The target is an anti-sigma factor antagonist from Streptomyces.

Target sequence: MPLPEVPYAHPHLVAYRAHGRTVLELAGEIDIAAALAIGPRLDRMTAVPEPLVVLDLTPTTFFDCSGLRMLHRAHRRITDRHGDLRIVCPHRLTRRLIAAAGPSRLPTVHTTLTAALPPSPADHVGRPTPPHRTG

Starting binder sequence: NRRRRNLLRRLIMLAQVEYADNPDFYRAAPAIMIASSKGGSSEAIDEALKLIEELVKKYPPKDPETSKEIEKLIKQLKQ

A model of the two together, with the target as the first chain:
Amino acid sequence: MPLPEVPYAHPHLVAYRAHGRTVLELAGEIDIAAALAIGPRLDRMTAVPEPLVVLDLTPTTFFDCSGLRMLHRAHRRITDRHGDLRIVCPHRLTRRLIAAAGPSRLPTVHTTLTAALPPSPADHVGRPTPPHRTG
Amino acid sequence: NRRRRNLLRRLIMLAQVEYADNPDFYRAAPAIMIASSKGGSSEAIDEALKLIEELVKKYPPKDPETSKEIEKLIKQLKQ
């Protein structure tokens, strides 16, 4: 049975594994209704020991303070479990919101997913491609 | 009201950047965010609009272009 990151696609959240990390891809309009709907899923996906997580905001088209509170909650939960959170956001206004608005600083915000993922030690090129390659 | 919620979302994009480090904005933010959601009522939109108007009055945007856009959106929301 495939893991949840591929067969289950909430309208605002896709989860998958890449480079030893769980990638949580947020999509569409991340308003208070979206944050309420996906928050419990984020809680479940961070409820493991030492979670290694990338939150990828690239596919978002709207992101408000409800989304920011959701990020802060995930960051606190990950930090409490001795994990690591990285954030991907190419959207300048959203990056400005993240940078300005937290009493505790969120982790470094990368502009691309490639920049947020470590180079693969087993992969010739650090490309987030499907595992269909011979090797 | 979908039209009013869409206008409020445009206003929020400007306001949250303008007031990103302003505690008064964050105090008002829950009501504002509820009103802009798909379930937001006409009464919630009216309250969020009032809260944003109070913020703009107390903390006028420095950029005249931003101020003009905010005033335009507020006027449209009152129609």
């Amino acid at each position: 049975m495939p893991l949840p990151e591929v067969p289950y696609a909430h309208p605002h959240l896709v989860a998958y594994r890449a480079h030893g990390r769980t990638v949580l891809e947020l999509a569409g309009e991340i308003d208070i209704a979206a944050a309420l709907a996906i928050g419990p899923r984020l809680d479940r996906m961070t409820a493991v020991p030492e979670p290694l997580v990338v939150l990828d905001l690239t596919p978002t088209t709207f992101f408000d303070c409800s989304g920011l509170r959701m990020l802060h909650r995930a960051h606190r939960r990950i930090t409490d479990r001795h994990g690591d959170l990285r954030i991907v956001c190419p959207h300048r206004l959203t990056r400005r919101l993240i940078a300005a608005a937290g009493p505790s600083r969120l982790p470094t915000v990368h502009t691309t997913l490639t920049a947020a993922l470590p180079p693969s030690p087993a992969d010739h090129v650090g490309r987030p491609t499907p595992p269909h390659r011979t090797g | 009201n979908r039209r009013r919620r869409n206008l409020l979302r445009r206003l929020i994009m400007l306001a949250q950047v303008e007031y990103a480090d302003n505690p008064d904005f964050y105090r008002a933010a829950p009501a504002i965010m509820i009103a802009s959601s798909k379930g937001g009522s006409s009464e919630a939109i009216d309250e969020a609009l009032k809260l944003i108007e109070e913020l703009v009055k107390k903390y006028p945007p420095k950029d005249p272009e931003t101020s003009k856009e905010i005033e335009k959106l507020i006027k449209q929301l009152k129609q």

All structures and binding outcomes here are computed predictions, with no laboratory measurement behind them.

## Design 1

Binder Gln16, in helix 1, hydrogen-bonds to the backbone of target Phe63 and lies against Asp64 and Leu97. Binder Ser36, in helix 2, grazes target Asp31 and Asp64. What does p.Gln16Leu + p.Ser36Asn do?

Computed binding goes down, and the starting binder remains the running best. No reliable bound structure emerges. Leucine's side chain cannot hydrogen-bond, which may explain the loss, although the changes are not separated.

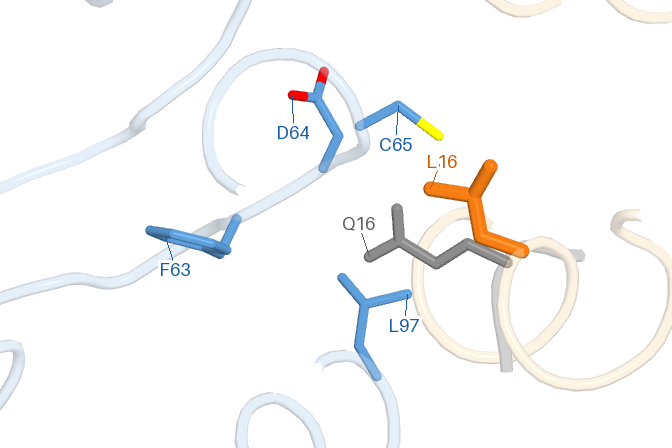
The p.Gln16Leu change, with the old side chain gray, the new one orange, and target Phe63, Asp64, Cys65 and Leu97 blue. Only one of the repeated predictions is pictured each time, with dashes for its possible hydrogen bonds; the text follows the consensus of the predictions, so the two can differ.

## Design 2

Binder Val17, in helix 1, rests against target Leu93 and Arg96. How does p.Val17Ile fare?

It is predicted to be neutral and is not kept. Isoleucine retains those contacts and reaches target Leu97, while binder Lys38 gains a backbone hydrogen bond to target Asp31. The site seems to tolerate slightly more bulk without rewarding it.

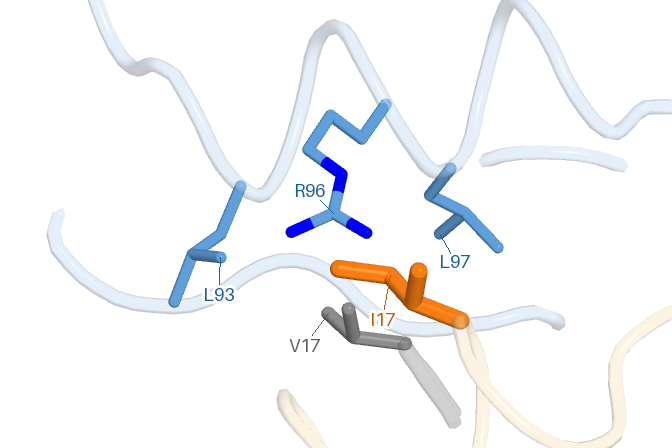
The p.Val17Ile change beside target Leu93, Arg96 and Leu97.

## Design 3

What follows from p.Gln16Phe, which replaces the binder amide that bonds to target Phe63 and meets Asp64 and Leu97?

The design is less likely to bind, by the model, and the running best stands. Its placement on the target is uncertain. A bulky ring probably cannot substitute for an amide paired with polar backbone atoms.

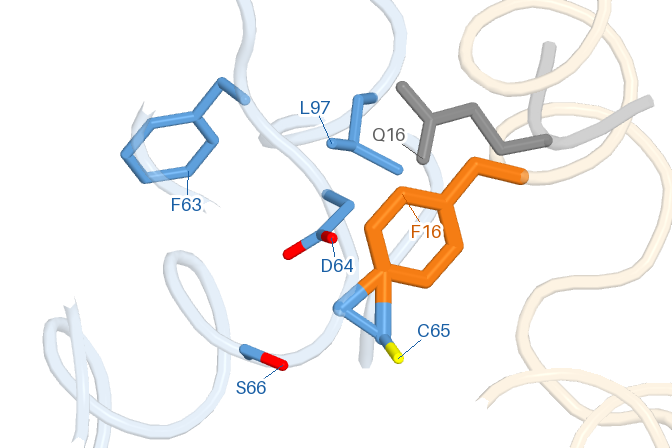
The p.Gln16Phe change near target Phe63, Asp64, Cys65 and Leu97.

## Design 4

In helix 2, binder Met33 leans on target Asp64. What is the effect of p.Met33His?

The change is predicted to be deleterious and is dropped. With no dependable complex to inspect, one possibility is that histidine's rigid ring fits this surface less readily than a flexible chain.

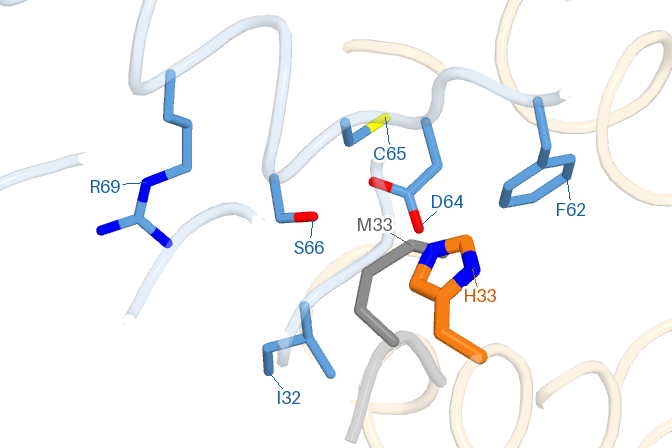
The p.Met33His change among target Ile32, Asp64, Cys65 and Ser66.

## Design 5

Binder Ala29, in helix 2, has no lasting target contact, whereas binder Gln16 bonds to the backbone of target Phe63. How does p.Gln16Leu + p.Ala29Glu compare with the running best?

Computed binding goes down, so neither change is kept. The new contacts cannot be assigned. Every design so far that lacks Gln16 does worse, pointing to the missing amide, though the glutamate may also contribute.

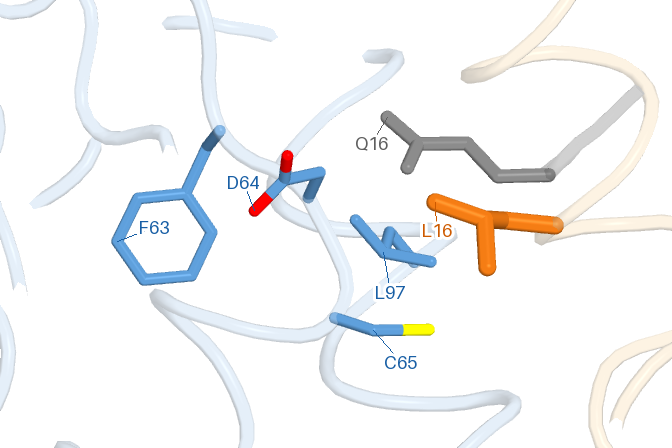
The p.Gln16Leu change beside target Phe63, Asp64, Cys65 and Leu97.

## Design 6

What happens when p.Met33Gln replaces the binder methionine lying against target Asp64?

Computed binding stays about level, and methionine is retained. Glutamine only brushes target Ile32, Asp64, Cys65, Ser66 and Arg69. Since it is tolerated and histidine is not, a flexible, unbranched shape may matter more here than hydrophobicity.

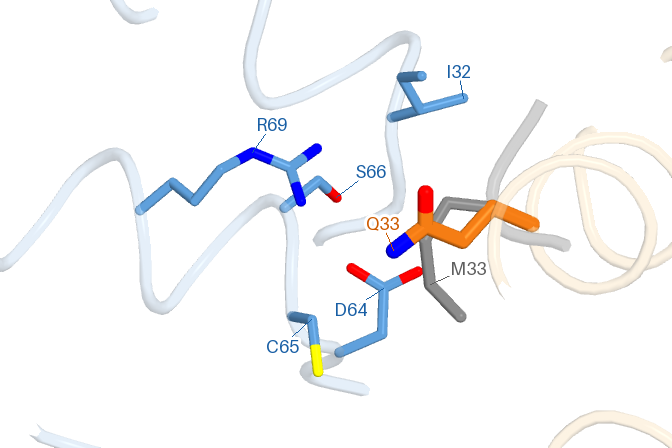
The p.Met33Gln change among target Ile32, Asp64, Cys65, Ser66 and Arg69.

## Design 7

Binder Phe25, in helix 2, makes only glancing contact with target Cys65. What does p.Phe25Ile do?

By the model, the design is less likely to bind, and Phe25 stays. No clear binding arrangement is found, and so faint an original contact does not explain the loss. The ring may support the binder's own fold.

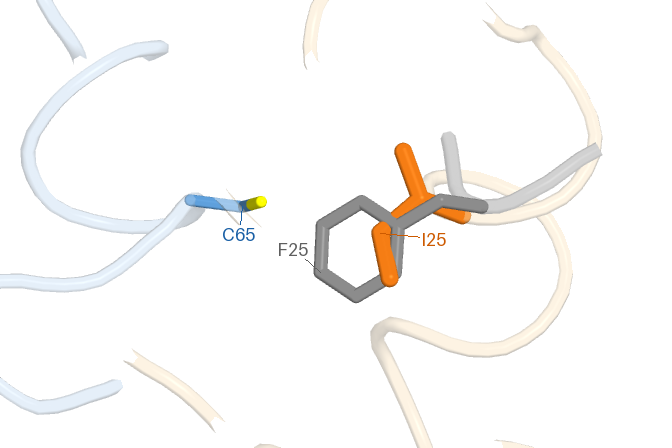
The p.Phe25Ile change near target Cys65.

## Design 8

Binder Met13, in helix 1, sits against target Phe62. How does p.Met13Arg fare?

Computed binding goes down sharply, leaving the running best as it is. The model cannot place this binder reliably. Arginine probably pays a heavy price for bringing a charge into a hydrophobic contact.

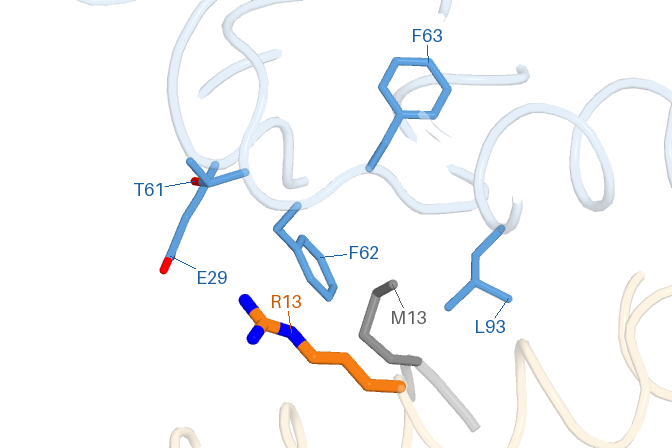
The p.Met13Arg change near target Glu29, Phe62, Phe63 and Leu93.

## Design 9

In the loop after helix 1, binder Ala20 lightly touches target Ala100 and Ala101. What comes of p.Ala20Glu?

It is predicted to be deleterious and is set aside. The bound geometry is unresolved, but a longer, charged side chain seems poorly suited to this nonpolar stretch of target helix.

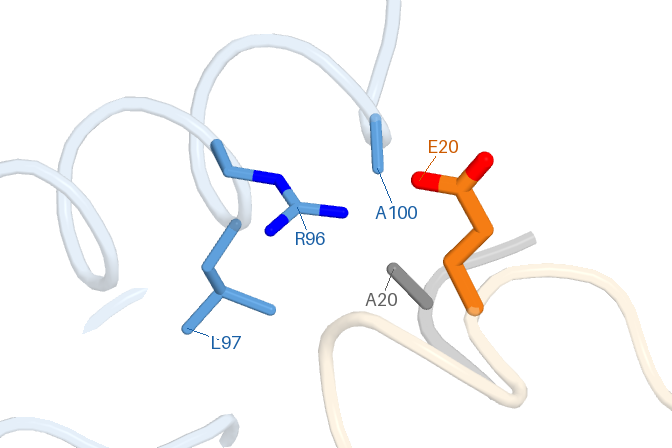
The p.Ala20Glu change beside target Arg96, Leu97 and Ala100.

## Design 10

In the same loop, binder Asp21 just reaches target Ala100. What is the effect of p.Asp21Gln?

Computed binding goes up, and this becomes the running best. Gln21 hydrogen-bonds to the backbone of target Ala100. Glutamine is longer than aspartate and can donate a hydrogen bond, which likely lets it engage an exposed carbonyl at the end of the target helix.

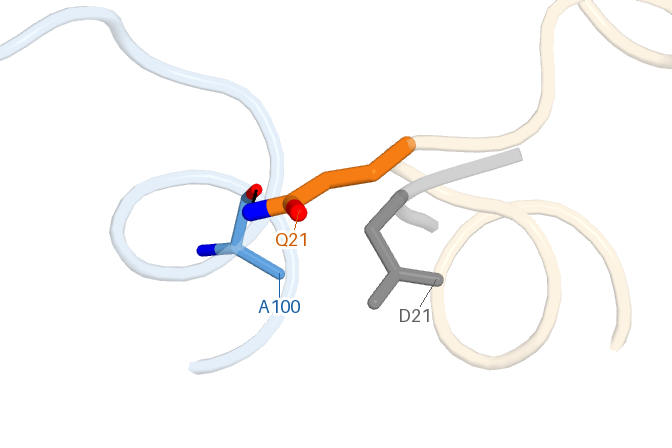
The p.Asp21Gln change beside target Ala100.

## Design 11

Binder Val17 now contacts target Arg96 and Leu97, and binder Met33 still meets target Asp64. How does p.Val17Phe + p.Met33Gln compare?

The design is far less likely to bind, by the model, and is discarded. It yields no trustworthy complex. Because p.Met33Gln is neutral in the starting binder, crowding by the ring at position 17 is the likelier cause, though that change is not tested alone.

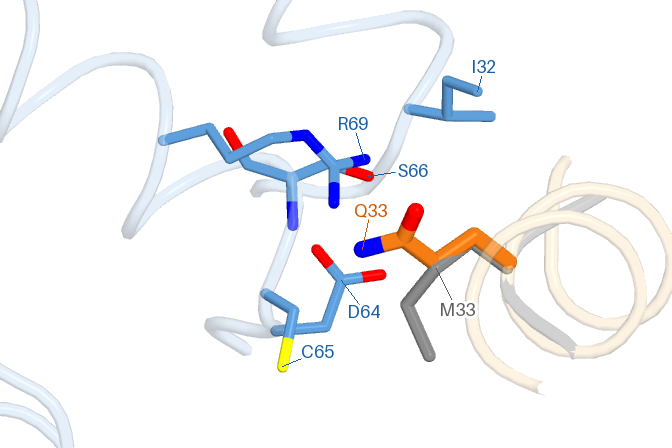
The p.Met33Gln change, laid onto the earlier design's pose, near target Ile32, Asp64, Cys65 and Ser66.

## Design 12

In the running best, binder Ala20 nestles against target Ala100 and Ala101. What does p.Ala20Val do?

The change is predicted to be beneficial and joins Gln21 in the running best. Valine keeps those contacts and adds target Leu97, while binder Gln21 now bonds to the backbone of target Ala101. A compact hydrophobic branch appears to fill space that alanine leaves open.

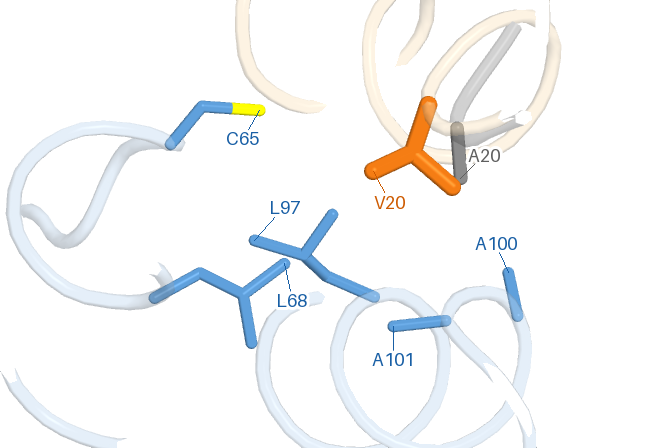
The p.Ala20Val change, with the old binder laid onto the new pose, near target Leu97, Ala100 and Ala101.

## Design 13

Binder Arg5, in helix 1, skims target Glu29. Binder Gln16 now bonds to the backbones of target Phe63 and Cys65 and lies against Asp64, Cys65 and Leu97. What follows from p.Arg5Lys + p.Gln16Tyr?

Computed binding goes down steeply, and neither change is carried forward. No convincing bound structure results. Losing the glutamine's backbone bonds would fit the other results at position 16, although a role for binder Lys5 cannot be excluded.

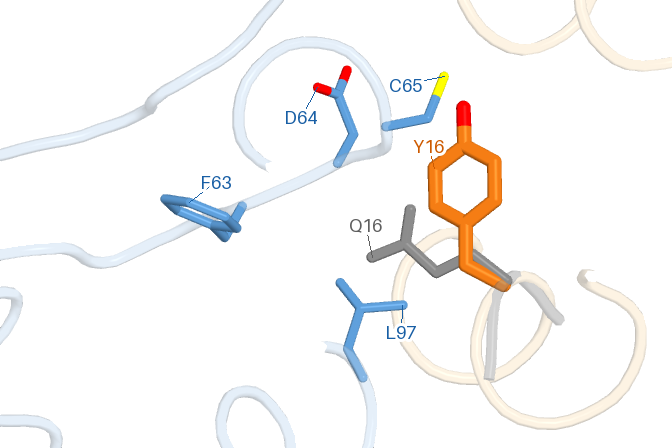
The p.Gln16Tyr change beside target Phe63, Asp64, Cys65 and Leu97.

## Design 14

Binder Ile12, in helix 1, presses on target Phe62, and binder Gln21 bonds to the backbone of target Ala101. How does p.Ile12Leu + p.Gln21Gly fare?

The pair is predicted to be strongly deleterious, so the running best holds. Leu12 only grazes target Phe62 and Asp64, and Gly21 has no stable contact. Binder Val20 and Phe25 lose target Leu97 and Cys65, respectively, though binder Met33 gains target Ser66. Poorer packing, a lost hydrogen bond and a looser loop could each contribute.

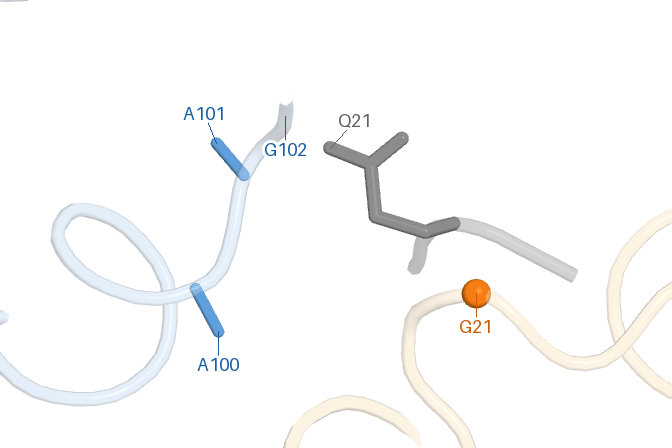
The p.Gln21Gly change near target Ala100, Ala101 and Gly102.

## Design 15

Binder Val20 fits against target Leu97, Ala100 and Ala101. What happens with p.Val20Ser?

By the model, this design is much less likely to bind, and valine stays. Serine keeps only the contact with target Ala100. Together with the alanine and glutamate results, this suggests a site that rewards modest nonpolar bulk and penalizes polar groups.

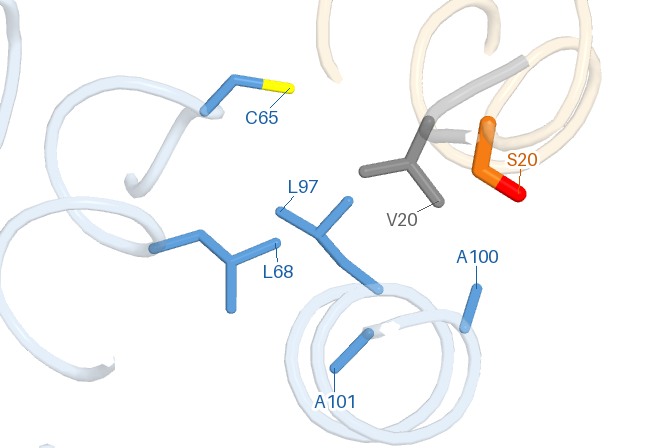
The p.Val20Ser change among target Leu68, Leu97, Ala100 and Ala101.

## Design 16

Binder Met13 now touches target Phe62 and Leu93, while binder Phe25 rests on target Cys65. What does p.Met13Arg + p.Phe25Ile do?

Computed binding goes down by a wide margin, and both changes are dropped. The complex is too uncertain to read contacts from. Each change is unfavorable alone in the starting binder, so both may disturb hydrophobic packing here.

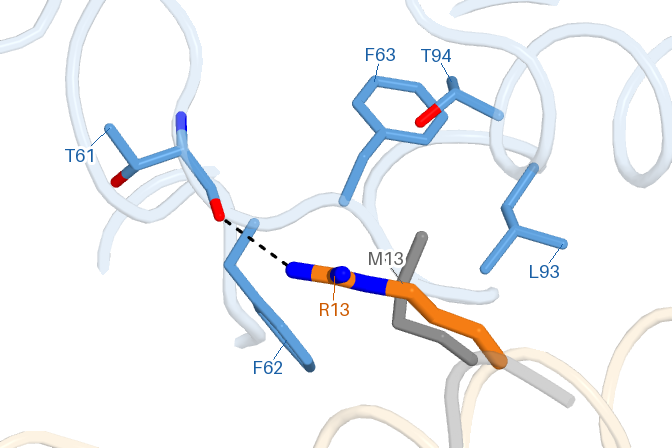
The p.Met13Arg change near target Phe62, Phe63, Leu93 and Thr94.

## Design 17

Binder Arg9, in helix 1, forms salt bridges with target Glu29 and Asp31 and lies along Glu29 and Phe62. Binder Thr66, in helix 4, brushes target Arg96. How does p.Arg9Lys + p.Thr66Ile compare?

The design is more likely to bind, by the model, and becomes the running best. Lys9 keeps the packing and the bridge to target Glu29 but loses the bridge to Asp31. Ile66 still only skims target Arg96, which gains a salt bridge from binder Asp63. That bridge may help, but neither change can be credited alone.

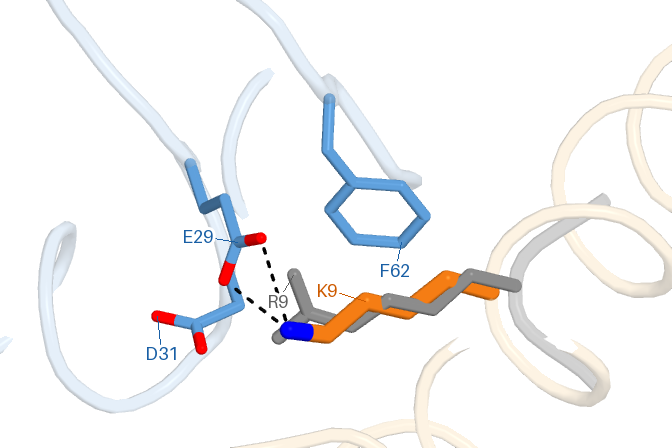
The p.Arg9Lys change beside target Glu29, Asp31 and Phe62.

## Design 18

Binder Tyr26, in helix 2, now has no persistent target contact, and binder Ser37, in the following loop, lightly touches target Asp31 and Ile32. What comes of p.Tyr26Gln + p.Ser37Leu?

Computed binding goes up, and both changes enter the running best. Leu37 settles against target Asp31 and Ile32, while Gln26 makes no lasting contact. The added nonpolar packing is a plausible cause, though the changes are not tested separately.

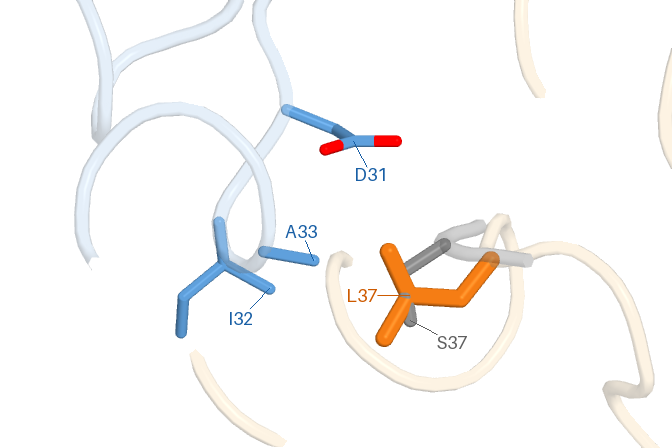
The p.Ser37Leu change beside target Asp31, Ile32 and Ala33.

## What the predictions favor

Design 18 is the overall best, with computed binding far above that of the start. It carries p.Arg9Lys + p.Ala20Val + p.Asp21Gln + p.Tyr26Gln + p.Ser37Leu + p.Thr66Ile.

Final binder sequence: NRRRRNLLKRLIMLAQVEYVQNPDFQRAAPAIMIASLKGGSSEAIDEALKLIEELVKKYPPKDPEISKEIEKLIKQLKQ

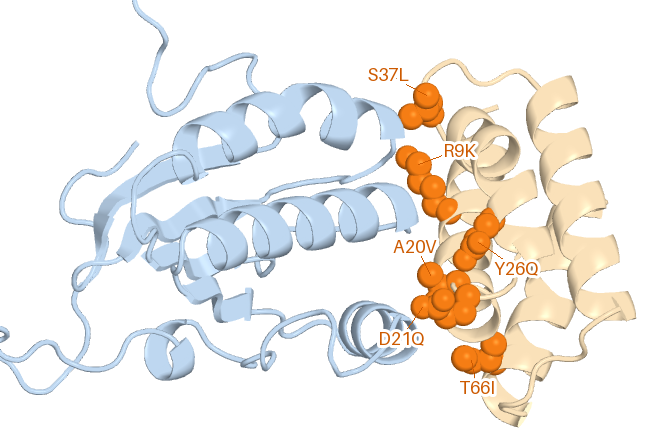
The whole final complex, with the target pale blue, the binder pale orange and side chains that differ from the start as orange spheres.

The predictions favor a binder that covers the target's hydrophobic surface and offers amides to its exposed backbone. In binder helix 1, Ile12 and Met13 supply nonpolar contacts to target Phe62, Met13 and Leu14 meet target Leu93, and Gln16 bonds to the backbones of target Phe63 and Cys65. Valine or isoleucine suits binder position 17, beside target Arg96 and Leu97. In the next binder loop, position 20 favors a compact hydrophobic residue against target Leu97 and Ala100, and position 21 a glutamine that reaches the backbone of target Ala101.

Further along the binder, the model favors keeping aromatic Phe25 on target Cys65 and a flexible chain at position 33 near target Asp64. The best design also places binder Leu37 on target Asp31 and Ile32, with salt bridges from binder Lys9 to target Glu29 and from binder Asp63 to target Arg96, although their individual worth is unresolved.

The predictions argue against replacing binder Gln16, putting arginine at 13, or using glutamate or serine at 20, isoleucine at 25 or histidine at 33. Phenylalanine at 17, leucine at 12 and glycine at 21 also look risky, on the evidence of paired changes only.